The target is a glutathione binding-like protein from Acinetobacter baumannii.

Target sequence (its residues carry no prefix below): LIPKSSSFERYEMMSLLSIISMDIHKNFSAFFYKEKIDSWIEVSKHKLSRSFDFIENKLQSNQYLNGNEISIADFYFFVMLHWCDYFSIDLEKWPKILNLKYNLGKRSSVQEVLKFESSIVL

Starting antibody Fv (heavy chain H: and light chain L:, each numbered sequentially): VH: QVQLQQPGAELVKPGASVKLSCKASGYIDEWAFIHWVKQRPGRGLEWIGRILHWNGFTAYNEKFKSKATLTVDKPSSTAYMALSSLTSADSAVYYCARQSEPRPSYFEYWGQGTTLTVSS VL: QAVVTQESALTTSPGETVTLTCRSSTGAVTTENTANWVQEKPDHLFTGLIGGTDKRVPGVPARFSGSLIGDKAALTITGGQTEDEAIYFCALRYNIRYVFGGGTKLTVL

Computed backbone of the complex, before any changes:
């Protein structure tokens, strides 16, 4: 039996969520730490930059991370991009990611996620 | 209620450096930003940069990147802006302003400004 | 480099509604630009009015409201008062940086 198209799309979304969790979210630990440890910050910035390079190339002309349909991966990624604002991580180098951030930020559902995230980030 | 305290005036010579202070009274959320803004007579406002109170992450206006250095001293709740290689073009009023938590994002509290005069 | 443009001056009368605008050289202003409105009164008295496009700073009178109108951010003063005579600056966020407009001098006659 040949896997259906929806099964492939499901695997693609799970792969995106794994990348965001392990290769992006995890690397914010240094920024949330109560002390600024310069060497840890620099390593974390480098790893974030590599992950953003990968995402930038993967986006190409797609409207969202998993193609033309918004998914939970876009919401999670948007929270990570919001943290970039907070920690002054310059996204100028990744114009497609900036464009995605712009388009996601217009949505009311994304604005609801930001309200919830703000109440948690104490 | 937060108040931002700045010295009223500073007089310095061309080529020197100066360190302007912005002391917060009352509670400062660790996740607040302190912004620095330049105002020259008859000219609008220029955003210089901001610093995260938490651990000192900064963003700068490219125009000021080599001119200004922002720091924070958490124990004293004081933000600083160092200006180097001063010229008469640096003569201005400099404000600090507190931006509340990222949401909602307002410039809620402003200092009264420090008048910097660069004169021989 | 982005340029933020405001009307240089506007005149209104007590009780009238006036709208100030804030335009970006890079395109339409959106909620991502987190438009901020700041009032300057004599002796360098700066007061925050609006942030995040439409969120009123606590304590700011309800006659002040922020919005997006067309491609611009807007500050609307509904039923203006004589004490509203001031200079109004907008600030727009671009990524991690901010740009102020040139300011609008509002005269209330």
């Amino acid at each position: 039996l040949i896997p259906k198209s929806s099964s492939f799309e499901r695997y693609e979304m799970m792969s995106l969520l794994s990348i965001i969790s392990m290769d992006i979210h995890k690397n914010f630990s240094a920024f949330f730490y109560k002390e600024k440890i310069d060497s840890w910050i620099e390593v974390s910035k480098h790893k974030l930059s590599r992950s953003f390079d990968f995402i930038e190339n993967k986006l190409q002309s797609n409207q969202y991370l998993n193609g033309n349909e918004i998914s939970i991966a876009d919401f999670y990624f948007f929270v990570m991009l919001h943290w970039c604002d907070y920690f002054s991580i310059d996204l100028e180098k990744w114009p497609k990611i900036l464009n995605l951030k712009y388009n996601l930020g217009k949505r009311s559902s994304v604005q609801e996620v930001l309200k919830f995230e703000s109440s948690i980030v104490l | 209620q937060v108040q931002l305290q700045q010295p009223g005036a500073e007089l310095v010579k061309p080529g020197a450096s100066v360190k302007l202070s912005c002391k917060a009274s009352g509670y400062i959320d660790e996740w607040a930003f302190i912004h620095w803004v330049k105002q020259r007579p008859g000219r609008g406002l220029e955003w210089i940069g901001r610093i995260l109170h938490w651990n000192g992450f900064t963003a700068y206006n490219e125009k000021f990147k080599s001119k200004a250095t922002l720091t924070v001293d958490k124990p004293s709740s004081t933000a600083y802006m160092a200006l180097s290689s001063l010229t008469s073009a640096d003569s201005a009023v400099y404000y600090c302003a507190r931006q509340s938590e990222p949401r909602p994002s307002y410039f809620e509290y402003w200092g009264q400004g420090t008048t910097l005069t660069v004169s021989s | 480099q982005a340029v933020v443009t405001q009307e240089s001056a506007l005149t209104t009368s007590p009780g009238e509604t006036v709208t100030l605008t804030c335009r970006s050289s890079t395109g339409a202003v959106t909620t991502e630009n987190t438009a901020n409105w700041v009032q300057e009164k004599p002796d360098h008295l700066f007061t925050g009015l609006i942030g995040g496009t439409d969120k009123r700073v606590p304590g700011v009178p309800a006659r002040f409201s922020g919005s997006l109108i067309g491609d611009k951010a807007a500050l609307t003063i509904t039923g203006g008062q004589t004490e509203d005579e001031a200079i109004y600056f907008c600030a727009l966020r671009y990524n991690i940086r901010y740009v102020f407009g040139g300011g609008t001098k509002l005269t209330v006659l």

All structures and changes in binding described here come from computation, not from measurement.

## Round 1: H:33

Changing F to V at position H:33, in CDR-H1, is predicted to destabilize the complex severely. In the starting design, the phenylalanine rests against Y86 on a target helix. With valine, the antibody can no longer be placed reliably on the target, perhaps because the short side chain cannot reach the tyrosine. The starting design remains the current lead.

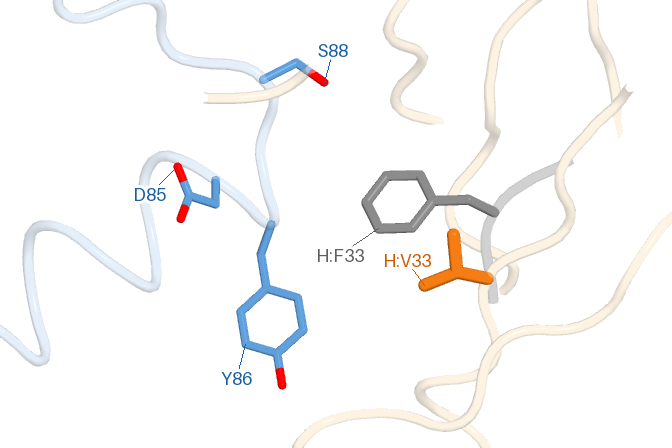
F to V at position H:33 beside target D85, Y86 and S88, with the old side chain gray, the new one orange and target residues blue, as in all close-ups. In every panel, a dashed line is a polar contact in that particular model; some don't hold up in repeat predictions, and the text doesn't count them.

## Round 2: H:57 and L:95

This round combines F to L at position H:57, in CDR-H2, with N to P at position L:95, in CDR-L3. Predicted binding is reduced, and neither edit is kept.

Leucine touches the same patch as phenylalanine: F31, K36, I41 and F87. Proline, which has no hydrogen-bond donor, gives up the asparagine's bond to D90 and only grazes D85. L:R97 also loses its salt bridge to D90. New hydrogen bonds from H:R50 and H:W54 apparently do not compensate. The losses at D90 are a plausible cause, though either edit could contribute.

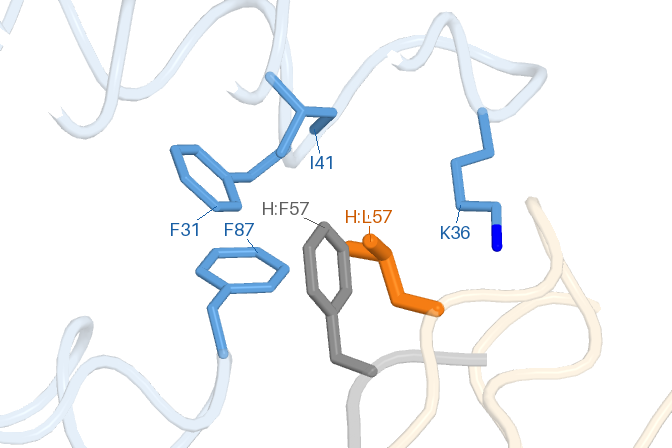
F to L at position H:57, with target F31, K36, I41 and F87.

## Round 3: L:32

With E to T at position L:32, in CDR-L1, predicted binding is essentially unchanged. The glutamate forms a salt bridge with K101 but also sits near the negatively charged D85. Threonine removes both the attraction and the repulsion and leans against Y102, so gains and losses may cancel. The current lead stays as it is.

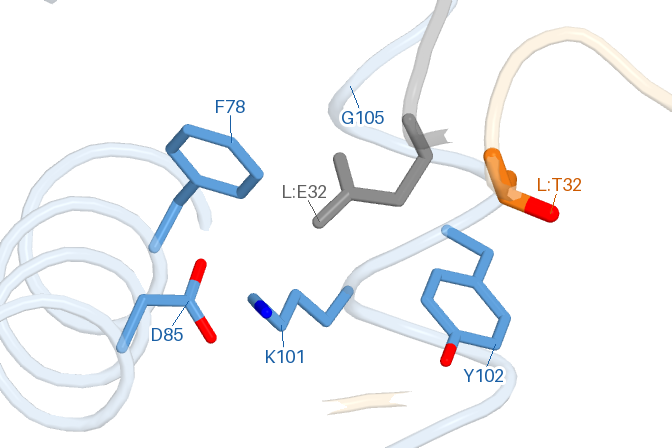
E to T at position L:32, with target F78, D85, K101, Y102 and G105.

## Round 4: L:34, L:57 and L:94

The edits are T to L at position L:34 (CDR-L1), V to A at position L:57 (CDR-L2) and Y to S at position L:94 (CDR-L3). Together they leave predicted binding about where it was. None of these positions touches the target consistently, before or after, and a new contact between H:L52 and Y86 brings no evident benefit. The edits are set aside.

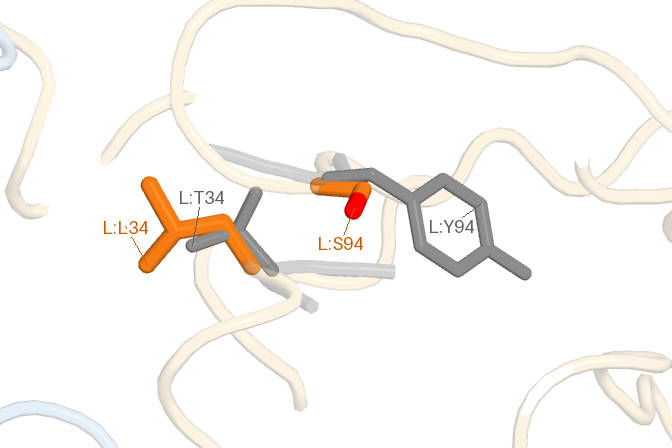
T to L at position L:34 and Y to S at position L:94, with no target residue close enough to draw.

## Round 5: H:52, H:103 and L:32

L to N at position H:52 (CDR-H2), R to Y at position H:103 (CDR-H3) and E to T at position L:32 are made together. The combination is predicted to stabilize the complex and becomes the current lead.

At H:52, a nonpolar contact with F87 gives way to a hydrogen bond with the backbone of Y86, which suits asparagine's amide. At H:103, arginine lay against L114, whereas tyrosine just brushes Q111. L:T32 again trades K101 for Y102.

The pose also shifts. H:W31 leaves F32 and F87 and reaches H82, H:W54 leaves K34, and H:E101 comes near the like-charged D85. The L:32 edit was neutral alone, which suggests the heavy-chain edits matter, but their shares cannot be separated.

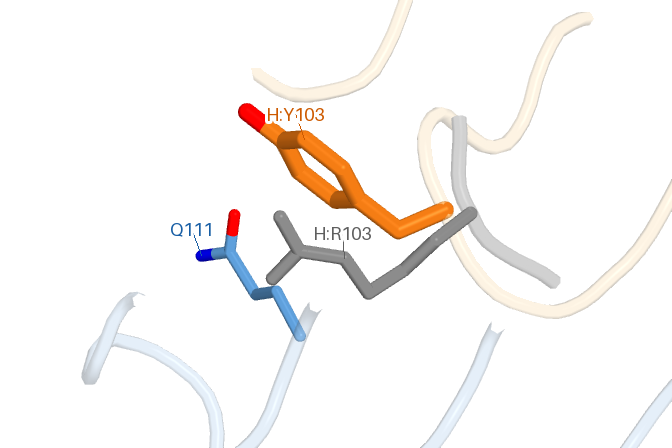
R to Y at position H:103 near target Q111, with the old binder laid onto the new pose.

## Round 6: H:57 and L:97

Pairing F to G at position H:57 with R to W at position L:97, in CDR-L3, sharply reduces predicted binding. Glycine removes the ring that covers F31, K36, I41 and F87, while tryptophan cannot reproduce the arginine's salt bridges to D90 and E92. No dependable bound arrangement emerges, and either loss could be responsible. Both edits are dropped.

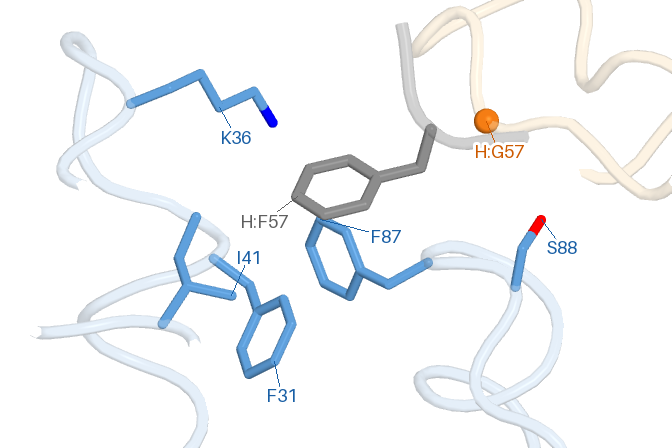
F to G at position H:57, with target F31, K36, I41, F87 and S88.

## Round 7: H:102

P to G at position H:102, in CDR-H3, is predicted to destabilize the complex. In the current lead, proline sits against L114, while glycine makes no lasting contact. The edit removes nonpolar surface and probably loosens the loop, since glycine allows far more backbone motion. Proline stays.

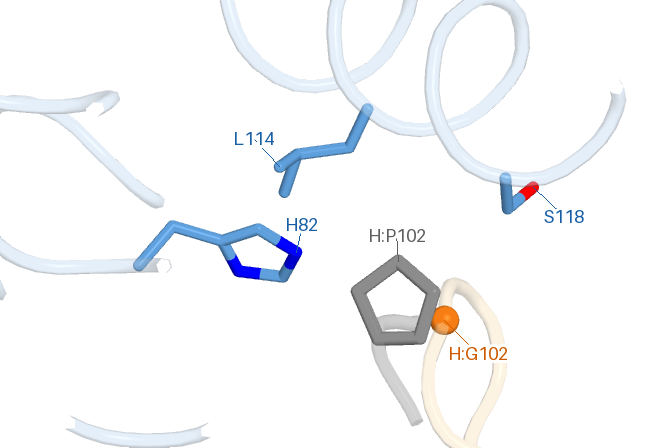
P to G at position H:102, with target H82, L114 and S118.

## Round 8: H:50, H:52 and H:58

CDR-H2 receives R to K at position H:50, N to V at position H:52 and T to G at position H:58. Predicted binding is reduced, so the current lead is retained.

The arginine forms a salt bridge with D85 and hydrogen bonds to the D85 backbone and to S88. Lysine keeps the charge but only skims S88, possibly because it lacks arginine's broad array of donors. Valine touches Y86 without the asparagine's bond to its backbone. Glycine gains a backbone hydrogen bond to S88, which threonine scarcely reached, and H:E101 is no longer close to D85. The lost polar contacts seem to outweigh these gains.

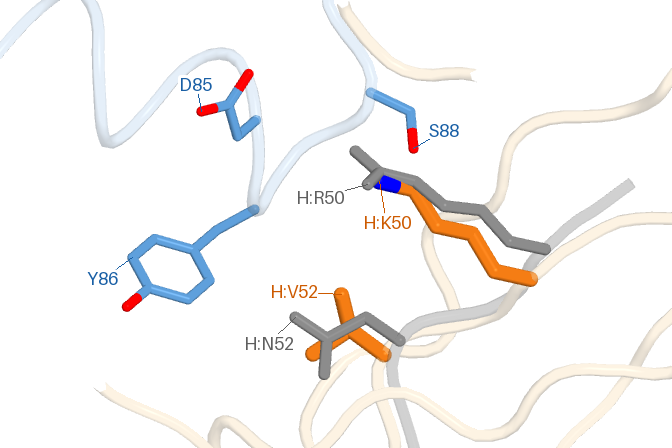
R to K at position H:50 and N to V at position H:52, with target D85, Y86 and S88.

## Round 9: H:33

When F to L at position H:33 is tried, predicted binding is reduced and the edit is discarded. Leucine fails to hold the phenylalanine's contact with Y86, although H:Y103 picks up L114 elsewhere. Taken with valine in round 1, this suggests that hydrophobicity is not enough, and that the ring's reach or flat face matters.

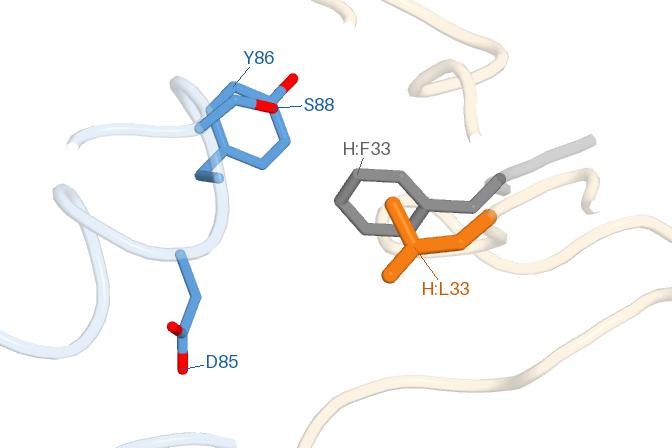
F to L at position H:33, with target D85, Y86 and S88.

## Round 10: H:57 and L:97

F to G at position H:57 returns, now with R to P at position L:97. The pair is predicted to destabilize the complex greatly and is not kept. Once more the ring against F87 and the charge facing D90 and E92 vanish together, and the modelled placement becomes unreliable. Rounds 6 and 10 both remove these two features, so neither shows which matters more.

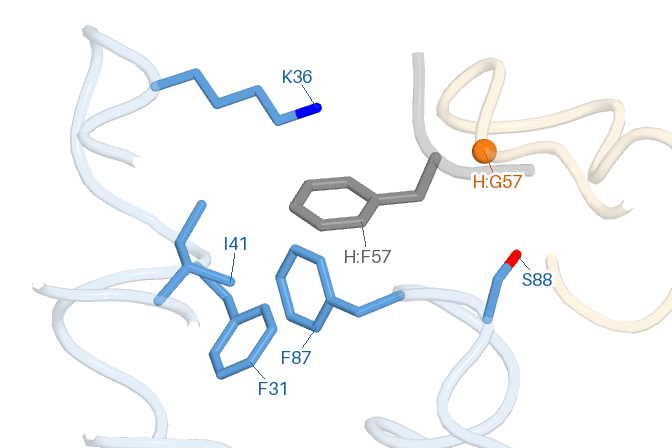
F to G at position H:57, shown with target F31, K36, I41, F87 and S88.

## Round 11: L:94 and L:95

Y to S at position L:94 is combined with N to S at position L:95. Predicted binding is improved, and this design becomes the current lead.

The tyrosine had no consistent partner, while its replacement lightly touches D90 and E92. Serine at L:95 preserves the asparagine's hydrogen bond to D90 and its contacts with L91 and L98, and adds a bond to the L91 backbone. Nearby, L:T32 moves from Y102 to N99. Small hydroxyl side chains may fit this acidic target loop more closely, though neither edit is tested alone.

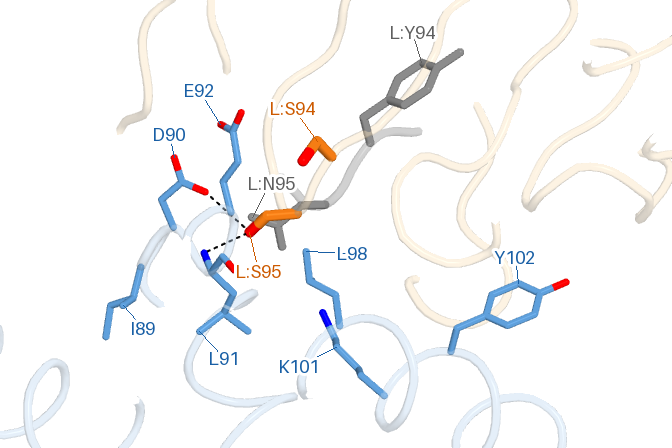
N to S at position L:95 and Y to S at position L:94, with target I89, D90, L91, E92, L98, K101 and Y102.

## Round 12: H:57

The single edit F to M at position H:57 reduces predicted binding. Methionine keeps F87 but loses F31, K36 and I41, while H:N55 gains a contact with Y86. A slim, flexible chain seems to cover this patch less well than a broad ring. The current lead keeps its phenylalanine.

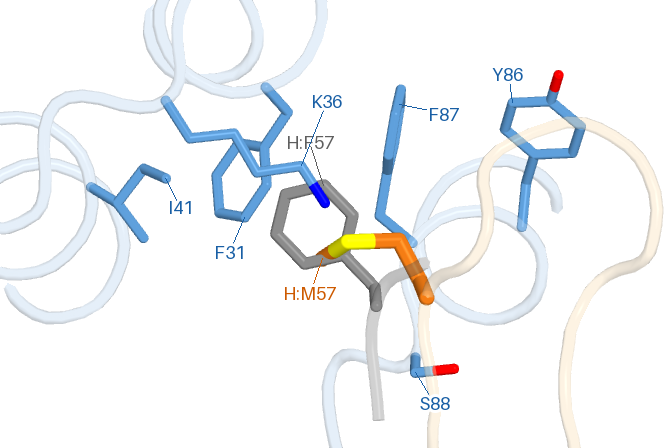
F to M at position H:57, with target F31, K36, I41, Y86, F87 and S88.

## Round 13: H:31

After W to F at position H:31, in CDR-H1, predicted binding is much the same. Tryptophan only grazes Y86 in the current lead, whereas phenylalanine settles against H82, D85 and Y86. Meanwhile L:S95 loses L98. The added contacts bring no net gain, and the edit is not adopted.

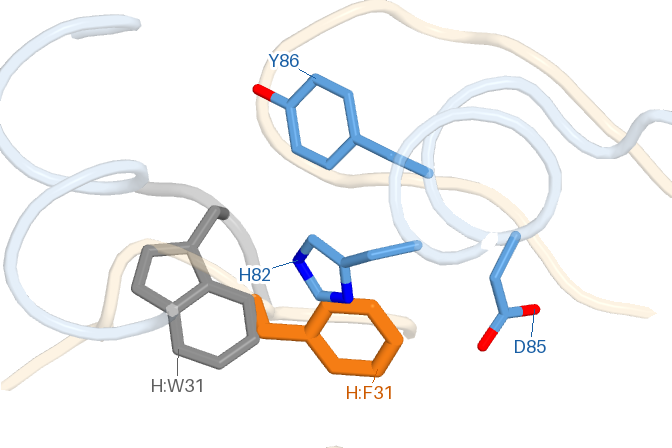
W to F at position H:31, with target H82, D85 and Y86 and the old binder laid onto the new pose.

## Round 14: H:54

W to F at position H:54, in CDR-H2, makes no appreciable difference to predicted binding. Either ring makes only glancing contact with Y86, so the position appears peripheral in this pose. H:N55 gains a contact with Y86, but the current lead stands.

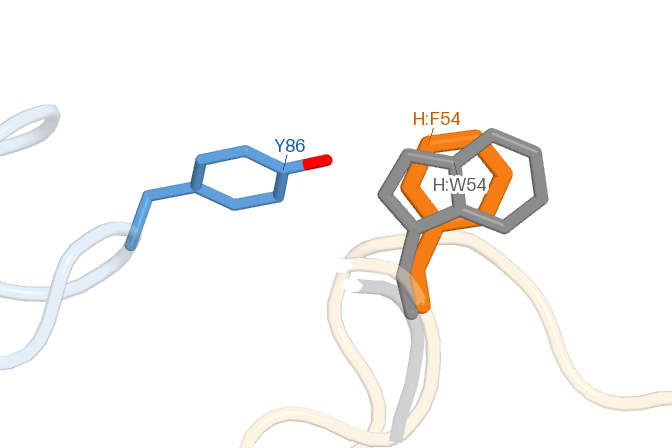
W to F at position H:54, with target Y86.

## Round 15: H:101

E to Q at position H:101, in CDR-H3, is predicted to stabilize the complex, giving a new current lead. Neither residue holds a persistent target contact, so the effect is probably indirect. H:R50 regains its salt bridge with D85, and L:I96 gains contact with I89. The glutamate was near D85 in round 5, and removing its charge while keeping its shape may ease repulsion there.

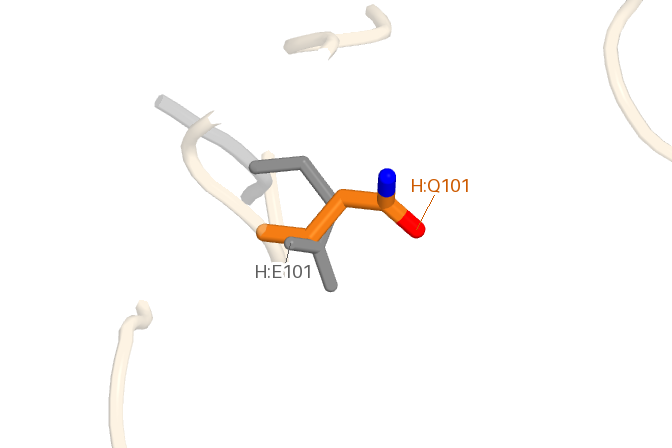
E to Q at position H:101, with no target residue close enough to draw.

## What the target wants

The best design overall carries the edits from rounds 5, 11 and 15: H:N52, H:Q101, H:Y103, L:T32, L:S94 and L:S95. Its predicted binding is greatly improved over the start, and its interface is modelled with confidence.

Final sequence: VH: QVQLQQPGAELVKPGASVKLSCKASGYIDEWAFIHWVKQRPGRGLEWIGRINHWNGFTAYNEKFKSKATLTVDKPSSTAYMALSSLTSADSAVYYCARQSQPYPSYFEYWGQGTTLTVSS VL: QAVVTQESALTTSPGETVTLTCRSSTGAVTTTNTANWVQEKPDHLFTGLIGGTDKRVPGVPARFSGSLIGDKAALTITGGQTEDEAIYFCALRSSIRYVFGGGTKLTVL

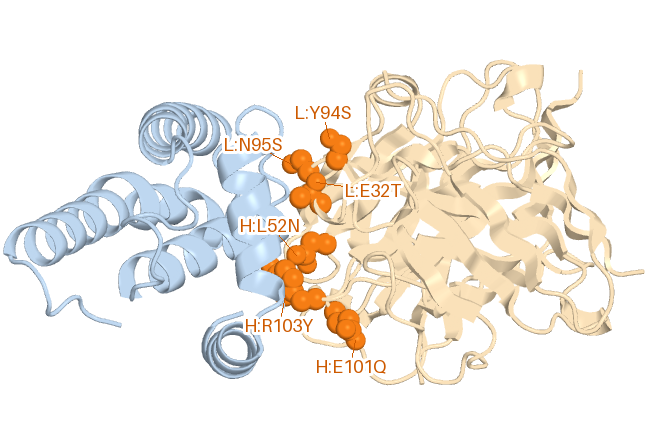
The whole final complex, with the target pale blue, the binder pale orange and side chains that differ from the start as orange spheres.

The predictions favor aromatic rings at H:33, against Y86, and at H:57, across F31, K36, I41 and F87. Single edits support both, as they do proline at H:102. In the final model, that proline touches H82, and H:Y103 lies among F78, H82, G105, Q111 and L114, although its own contribution is never isolated.

Around D85, the predictions favor arginine at H:50, a hydrogen-bonding side chain at H:52 for the Y86 backbone, and neutral glutamine at H:101. L:R93 also pairs with D85. The loop from S88 to E92 is best matched by serines at L:94 and L:95, with L:I96 providing nonpolar contact and L:R97 a positive charge for D90. Support for H:50, H:52 and the light-chain loop comes from combined edits or modelled contacts alone.

H:31 and H:54 tolerate either tryptophan or phenylalanine. The changes to avoid, on these predictions, are smaller or nonaromatic side chains at H:33 and H:57, glycine at H:102, negative charge at H:101, and edits that sacrifice polar contacts with D85 or D90.